Biochemist: An arginine stands out in a loop of our target, a putative D,D-carboxypeptidase-related protein from Gammaproteobacteria, where it meets a designed nanobody.

The target sequence is: MRTPSTIIPPLTELELTGQVQSHVIELPSQPNLIHQQVLAAFQQLQARAKHAGFNLDVVSSFRSFEQQLRIWNNKFNGLRPILDHDSQPLDPTILSEEEKVFAILRWSMLPGASRHHWGTEIDVCDYSALPQGYQLQLIPQEYDEGGYLASFSTWLDKNIADCGFYRPYRQDLGGVSREPWHLSYLPIAVEAQKEYTLALAIDTIRNADIQGKVAILTNIERIYTQYINNVSAPN

The starting nanobody is: QLQLVESGGGLVQAGGSLRLSCTASGSPVFMGWFRQGPGKEREFVAYIFVSTGSTFYADSVKGRFTISRDNAKNTLYLQMNSLKSEDTAVYYCAAAPSWHDDESVWGKGTRVTVSS

The predicted pose of the binder on its target:
Amino acid sequence: MRTPSTIIPPLTELELTGQVQSHVIELPSQPNLIHQQVLAAFQQLQARAKHAGFNLDVVSSFRSFEQQLRIWNNKFNGLRPILDHDSQPLDPTILSEEEKVFAILRWSMLPGASRHHWGTEIDVCDYSALPQGYQLQLIPQEYDEGGYLASFSTWLDKNIADCGFYRPYRQDLGGVSREPWHLSYLPIAVEAQKEYTLALAIDTIRNADIQGKVAILTNIERIYTQYINNVSAPN
Amino acid sequence: QLQLVESGGGLVQAGGSLRLSCTASGSPVFMGWFRQGPGKEREFVAYIFVSTGSTFYADSVKGRFTISRDNAKNTLYLQMNSLKSEDTAVYYCAAAPSWHDDESVWGKGTRVTVSS
């Protein structure tokens, strides 16, 4: 049974920052959440992928504020490794707080500022294309020419727009690294991006128990421009 | 679902040795040891990257502790030598299924007490 689609009202500030779940619903086959207006489009894309010989599998989707806060704080406090541009581990004991902030931002967004909070963002793969026993690392090389997911990624490039999706991290624009797994539902995400202001970012960070807060706030205008808002155009 | 079970904690005299184990039920991209001493925040001890075998240590344990992994048993080890009273803590195993944006999974911890 398809849920009817309507004109989509703007997300509230609590929805934009992932502090509530009023905008998301659970996928039928797994505990992942997506925006309720995205479900039909994603199911269409899954059906098209299946017809073409691919399984469009979900690696991750909606992330709450609290989930992103834990990810951020664990990386900042050295409880989880940080990777460099080449997906090689950094030694966290030699980084200043400011260096840690930007090293983490390469791969993980600030809590409250993640596009995953909107429920429009889906990290995808085709698990059937991976060799038995292979652990998906979620690195660009897996999707690039020569990688196990190269044919899947080529198919995504040609087909996701037909279902309203695009890749906001298709290329590295000097902020977040290239993320070929990351799909975004344009009709909702474009409006959410317009509504996510610098003022909301500052307010959210000030009120959070986030590690590195001083370094973040000192650099927040640069972070907003070069990381939060710095995504590839849809076409 | 990734699950972790630690063992091997106990009481040991300063200067002594102890070996901790952590068995994983899944296929993580990294595994590590962390600890929380009395009245302190949880801190990094050591971790190992599963695909490369690369290891990293906190300065406070470098040269005294060795992290290793038995791939066949899916088991992580921490060999702790030259133990000091400052090493007294609950030791936690942690692991993650992927590198980005997944939360780490934590074991329940195993207590190590170093007597002076």
């Amino acid at each position: 049974m398809r849920t009817p689609s309507t004109i989509i009202p703007p997300l509230t500030e609590l929805e934009l920052t992932g502090q509530v779940q009023s905008h998301v619903i659970e996928l039928p086959s797994q505990p992942n959440l997506i925006h309720q207006q995205v479900l039909a489009a994603f199911q269409q894309l899954q059906a098209r992928a299946k017809h073409a010989g691919f399984n469009l599998d979900v690696v991750s989707s909606f992330r709450s504020f609290e989930q992103q806060l834990r990810i951020w704080n664990n990386k900042f406090n050295g409880l989880r490794p940080i990777l460099d541009h080449d997906s090689q581990p950094l030694d966290p004991t030699i980084l200043s707080e400011e260096e840690k902030v930007f090293a983490i931002l390469r791969w993980s967004m600030l809590p409250g500022a993640s596009r995953h909070h909107w429920g429009t963002e889906i990290d995808v793969c085709d698990y059937s294309a991976l060799p038995q026993g292979y652990q998906l690392q979620l690195i660009p090389q897996e999707y690039d020419e020569g990688g196990y997911l190269a044919s899947f990624s080529t198919w995504l490039d040609k087909n996701i727009a037909d279902c309203g999706f695009y890749r906001p991290y298709r290329q590295d624009l000097g902020g977040v690294s290239r993320e070929p797994w990351h799909l975004s539902y344009l009709p909702i995400a474009v409006e959410a991006q317009k509504e996510y202001t610098l003022a909301l970012a500052i307010d959210t960070i000030r009120n959070a128990d986030i590690q590195g807060k001083v370094a973040i706030l000192t650099n927040i205008e640069r972070i907003y421009t070069q990381y939060i808002n710095n995504v590839s155009a849809p076409n | 679902q990734l699950q972790l079970v630690e063992s091997g904690g106990g009481l040991v005299q300063a200067g002594g040795s102890l070996r901790l184990s952590c068995t994983a039920s899944g296929s993580p991209v990294f595994m590590g040891w962390f600890r929380q001493g009395p009245g302190k925040e949880r801190e990094f001890v050591a971790y190992i990257f599963v695909s490369t075998g690369s290891t990293f240590y906190a300065d406070s344990v470098k040269g005294r502790f060795t992290i290793s992994r038995d791939n066949a048993k899916n088991t992580l080890y921490l060999q702790m030598n030259s133990l000091k009273s400052e090493d007294t803590a609950v030791y936690y195993c942690a692991a993650a299924p992927s590198w980005h944006d997944d939360e780490s999974v934590w074991g329940k911890g195993t207590r190590v007490t170093v007597s002076s």

Structural biologist: The structures and binding outcomes are all computational estimates, and none has been measured. Numbering runs sequentially along each chain, without an antibody scheme. Each variant is compared with the template, the best nanobody so far.

Biochemist: What happens with glutamine in place of the nanobody's Phe30?

Structural biologist: Predicted affinity falls sharply. The phenyl ring rests against the target's Arg80, that loop arginine, and Pro81. With glutamine, no reliable binding arrangement emerges, perhaps because a flexible amide cannot replace a flat, nonpolar face.

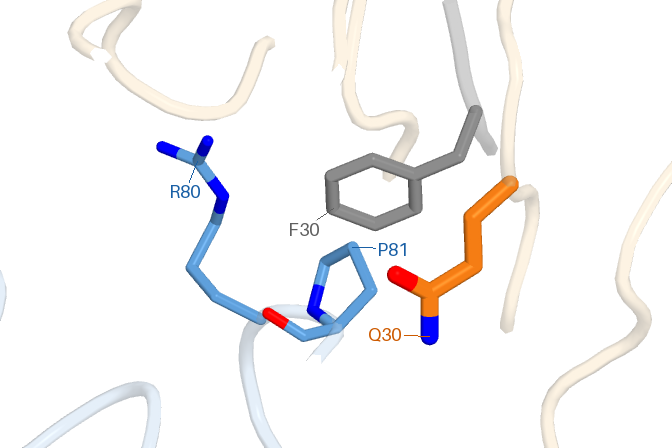
Glutamine (orange) in place of Phe30 (gray), with the target's Arg80 and Pro81 in blue. Each close-up shows one of several predicted models, with close polar atoms joined by dashes; the text goes by what most predictions agree on, which may be fewer bonds.

Biochemist: And isoleucine in place of Ser104?

Structural biologist: The calculation disfavors it. Serine only grazes the target's Leu79 and Arg80, whereas isoleucine presses against Arg80. Nearby, the binder's Asp102 gains a salt bridge to target Arg70, but its Asp101 loses one to target Arg63, possibly a poor trade.

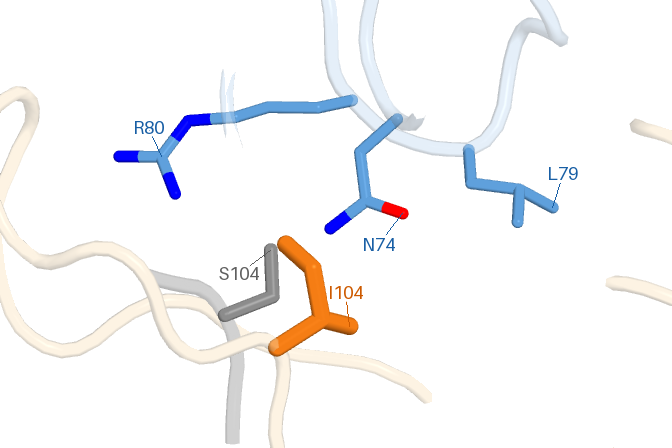
Isoleucine in place of Ser104, near target Asn74, Leu79 and Arg80.

Biochemist: What about histidine in place of Ser27, with isoleucine in place of Phe30?

Structural biologist: The pair is predicted to be very harmful. Ser27 lies against target Gln135 and Phe30 against Arg80 and Pro81, but the variant cannot be placed with confidence. Losing the ring is a plausible cause, though histidine may contribute.

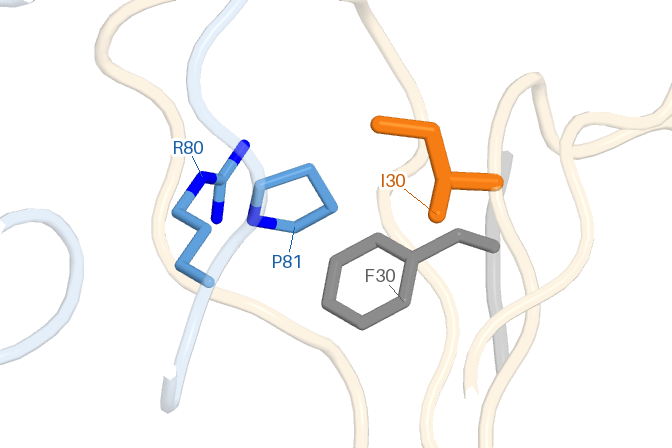
Isoleucine in place of Phe30, beside target Arg80 and Pro81.

Biochemist: Arginine in place of Pro97, and aspartate in place of Glu103?

Structural biologist: Predicted affinity rises, and both enter the template. Position 97 keeps its backbone hydrogen bond to target Gln135. The shorter Asp103 gives up glutamate's salt bridge to target Arg70 and only brushes Arg80. These contacts don't explain the gain, and neither replacement can be credited alone.

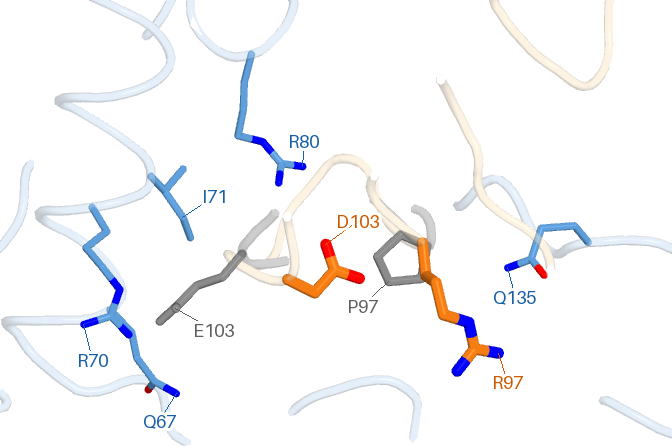
Arginine in place of Pro97 and aspartate in place of Glu103, with target Arg70, Arg80 and Gln135.

Biochemist: How does tyrosine in place of Pro28 fare?

Structural biologist: It is strongly favored by the calculation and is carried forward. Proline has no lasting contact, and tyrosine merely skims target Gln135. However, the binder's His100 gains a hydrogen bond to target Lys75 and packing against Leu83. The benefit may be indirect, with the loss of proline's backbone constraint letting the binding loops settle differently.

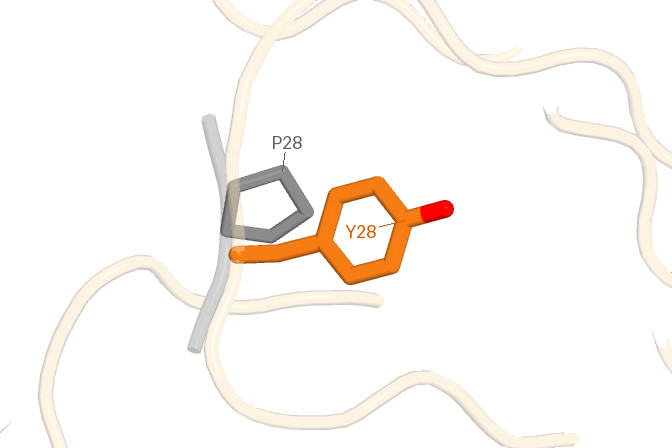
Tyrosine in place of Pro28, with no target residue close enough to draw.

Biochemist: Asparagine in place of Trp99?

Structural biologist: Predicted affinity falls steeply. Tryptophan covers the target's Pro81 and Leu83 and hydrogen-bonds to Gln137, while its backbone bonds to Arg80. Asparagine reaches Leu83 and the Gln137 backbone but loses Pro81 and Arg80, and the binder's His100 loses its Lys75 bond. A small amide probably cannot fill the indole's space.

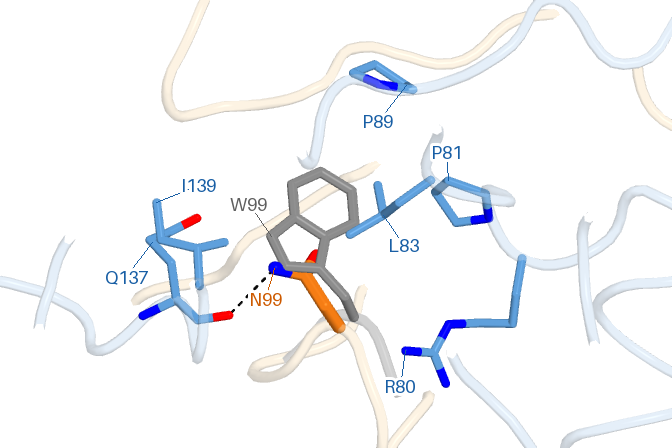
Asparagine in place of Trp99, among target Arg80, Pro81, Leu83 and Gln137.

Biochemist: What of serine in place of Thr52, plus glutamine in place of Ser104?

Structural biologist: Together they are predicted to be helpful, so the template takes both. Position 52 loses a faint touch on target Gln88. Ser104, by now hydrogen-bonded to target Arg80, gives way to a glutamine that lies along Arg80 and bonds to the Leu79 backbone, although the binder's Trp99 loses its backbone bond to Arg80. Glutamine's longer polar reach may explain the gain, but its effect isn't isolated.

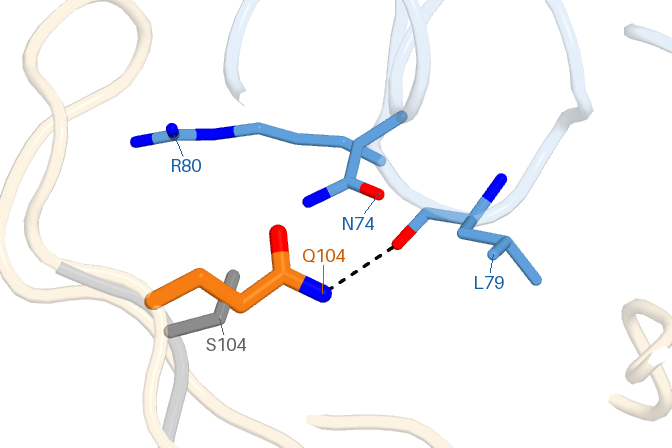
Glutamine in place of Ser104, near target Asn74, Leu79 and Arg80.

Biochemist: Methionine in place of Tyr47, with isoleucine in place of Gln104?

Structural biologist: That variant is heavily disfavored by the calculation. Methionine still touches target Pro81 and isoleucine still touches Arg80, but a hydrocarbon side chain cannot keep the hydrogen bond to Leu79. That fits isoleucine's earlier result, though losing the tyrosine ring may also cost something.

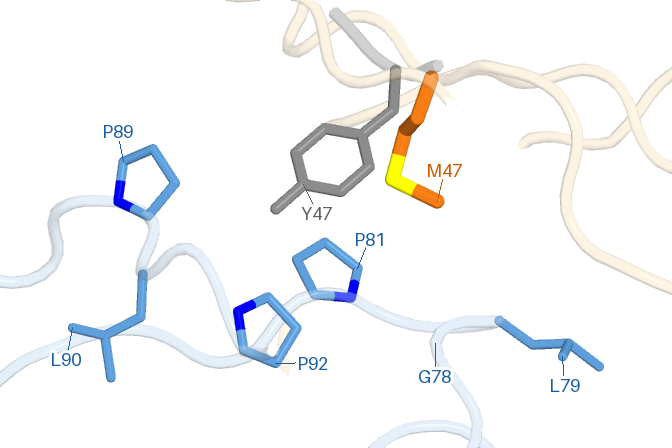
Methionine in place of Tyr47, with target Leu79, Pro81, Pro89 and Pro92.

Biochemist: And tyrosine in place of Asp102?

Structural biologist: There is a large fall in predicted affinity. Aspartate nestles against Gln67 and Ile71 on a target helix and forms a salt bridge with Arg70. Tyrosine exchanges these for a backbone hydrogen bond to Arg80, suggesting that this spot suits a compact negative charge.

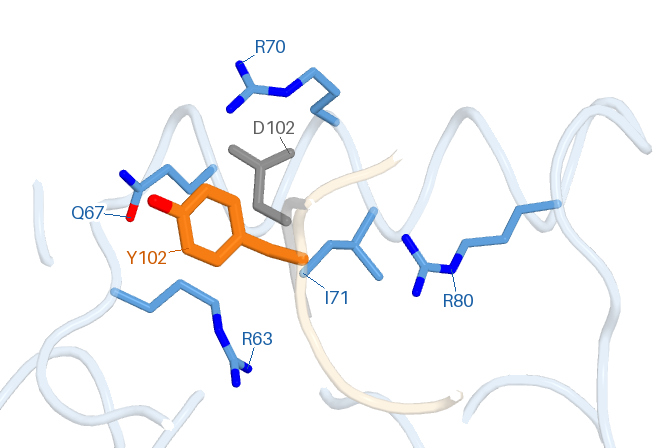
Tyrosine in place of Asp102, beside target Gln67, Arg70, Ile71 and Arg80.

Biochemist: Next door, serine in place of Asp101?

Structural biologist: It is predicted to be harmful. The backbone hydrogen bond to target Arg80 survives, but neutral serine loses the salt bridge to Arg63. With other contacts unchanged, that charge pair is the likely reason.

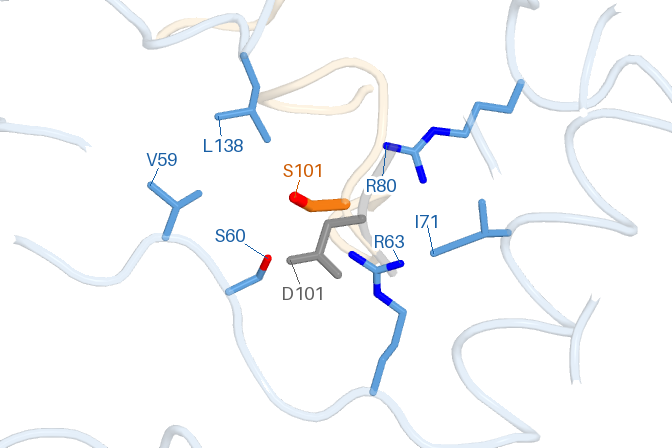
Serine in place of Asp101, with target Ser60, Arg63 and Arg80.

Biochemist: Leucine in place of Phe30, together with asparagine in place of Phe56?

Structural biologist: Predicted affinity falls a long way. The template sets Phe30 against target Arg80 and Pro81, and Phe56 against Pro89. Without these rings, the model finds no dependable complex. Aromatic faces often pair well with proline, so either loss could matter.

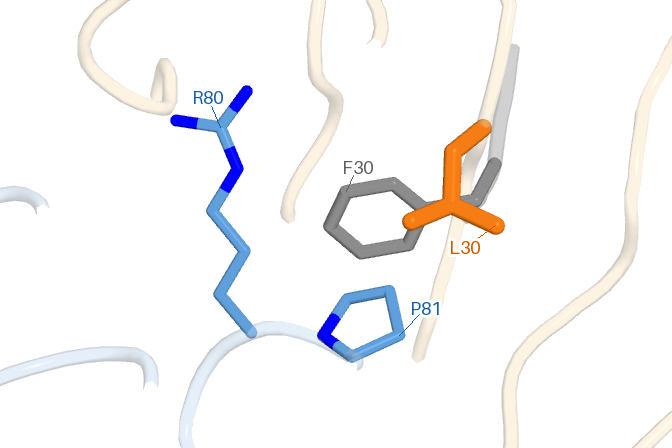
Leucine in place of Phe30, beside target Arg80 and Pro81.

Biochemist: What about leucine in place of Phe49?

Structural biologist: It is predicted to be harmless but no improvement, so the template keeps phenylalanine. The ring spans target Pro81 and Pro89, while leucine retains only Pro89. The binder's Tyr47 now also meets Pro89, which may compensate.

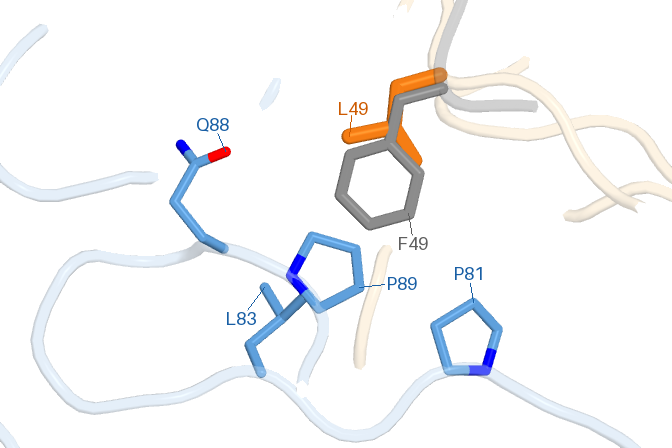
Leucine in place of Phe49, near target Pro81, Leu83 and Pro89.

Biochemist: Phenylalanine in place of Tyr28, and arginine in place of Phe30?

Structural biologist: The calculation strongly disfavors them. Tyr28's contact with target Gln135 is marginal, whereas Phe30 leans on Arg80 and Pro81, and the variant has no trustworthy bound structure. A positive charge beside Arg80 could be repelled, although the two effects aren't separated.

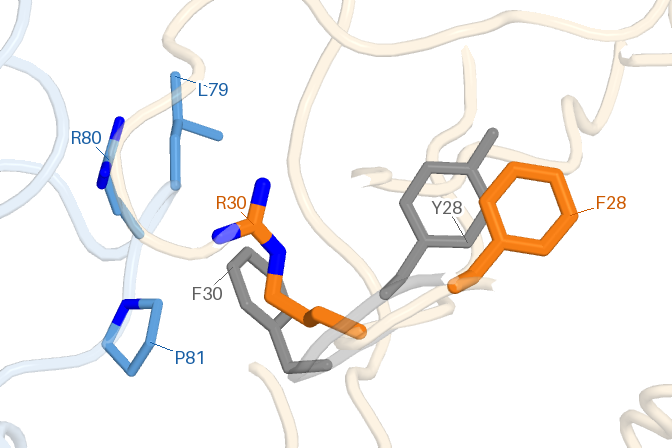
Phenylalanine in place of Tyr28 and arginine in place of Phe30, with target Leu79, Arg80 and Pro81.

Biochemist: And serine in place of Phe30, alone?

Structural biologist: Predicted affinity falls markedly. Serine loses the packing against target Arg80 and scarcely reaches Pro81. Together with the glutamine variant, this suggests that the position needs a broad nonpolar surface.

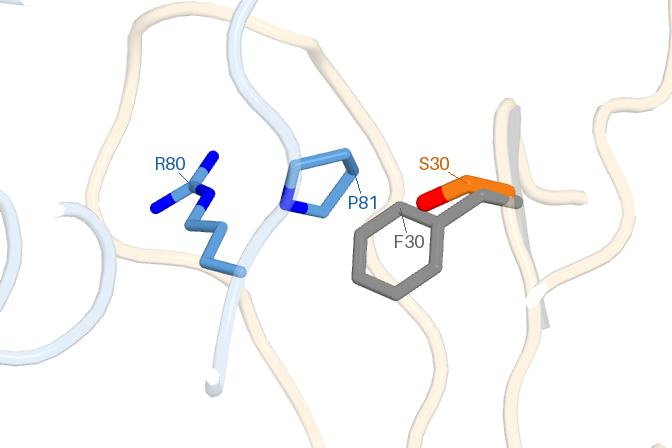
Serine in place of Phe30, beside target Arg80 and Pro81.

Biochemist: How about tryptophan in place of Gln104?

Structural biologist: It is predicted to be very harmful. Tryptophan loses the bond to the target's Leu79 backbone and makes only glancing contact with Leu79 and Arg80. The binder's Phe30 also slips off Arg80, and its Trp99 loses hydrogen bonds to target Lys75 and Gln137. The bulky ring seems to unsettle the wider interface.

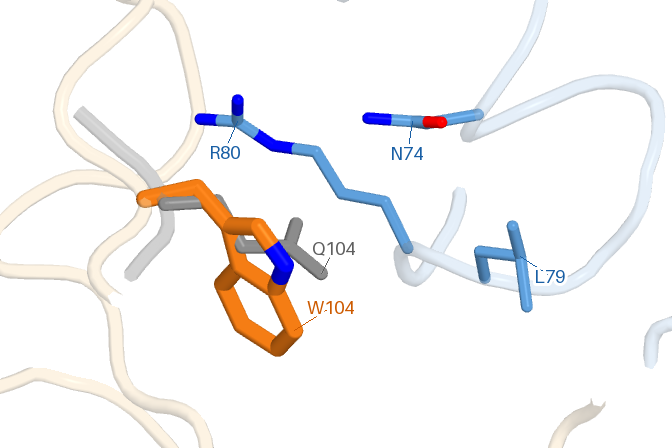
Tryptophan in place of Gln104, near target Asn74, Leu79 and Arg80.

Biochemist: Which design ranks highest overall?

Structural biologist: The template carrying Tyr28, Ser52, Arg97, Asp103 and Gln104, whose predicted affinity is far above the starting nanobody's. Its interface is confidently modelled, with Asp103 now forming a salt bridge to target Arg80.

Its sequence is: QLQLVESGGGLVQAGGSLRLSCTASGSYVFMGWFRQGPGKEREFVAYIFVSSGSTFYADSVKGRFTISRDNAKNTLYLQMNSLKSEDTAVYYCAAARSWHDDDQVWGKGTRVTVSS

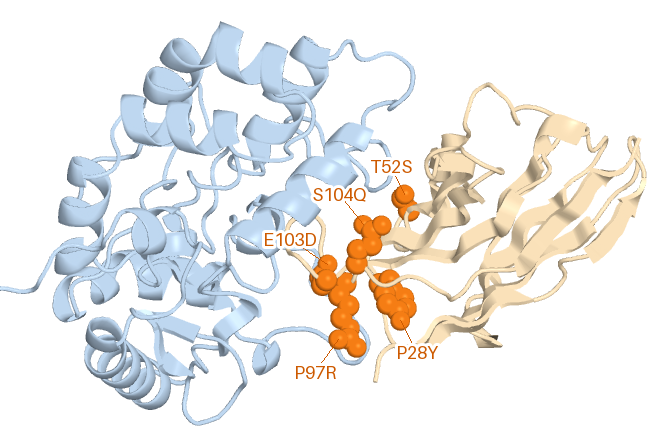
The whole complex, with the target pale blue, the binder pale orange and side chains that differ from the start as orange spheres.

Biochemist: So what does this target want from a binder?

Structural biologist: The predictions favor aromatic cover for the target loop around Arg80 and Pro81, especially from the binder's Phe30 and Trp99. Its Tyr47, Phe49 and Phe56 extend that cover across the target's prolines, with leucine tolerated at 49. Aspartates at binder positions 101 and 102 suit target Arg63 and Arg70. Tyrosine is favored over proline at 28, and 104 appears to want a slender polar side chain that reaches the target's Leu79 backbone. Arg97 with Asp103, and Ser52 with Gln104, are supported as pairs. The calculations argue against removing the rings at 30 or 99, losing the charges at 101 or 102, or putting isoleucine or tryptophan at 104.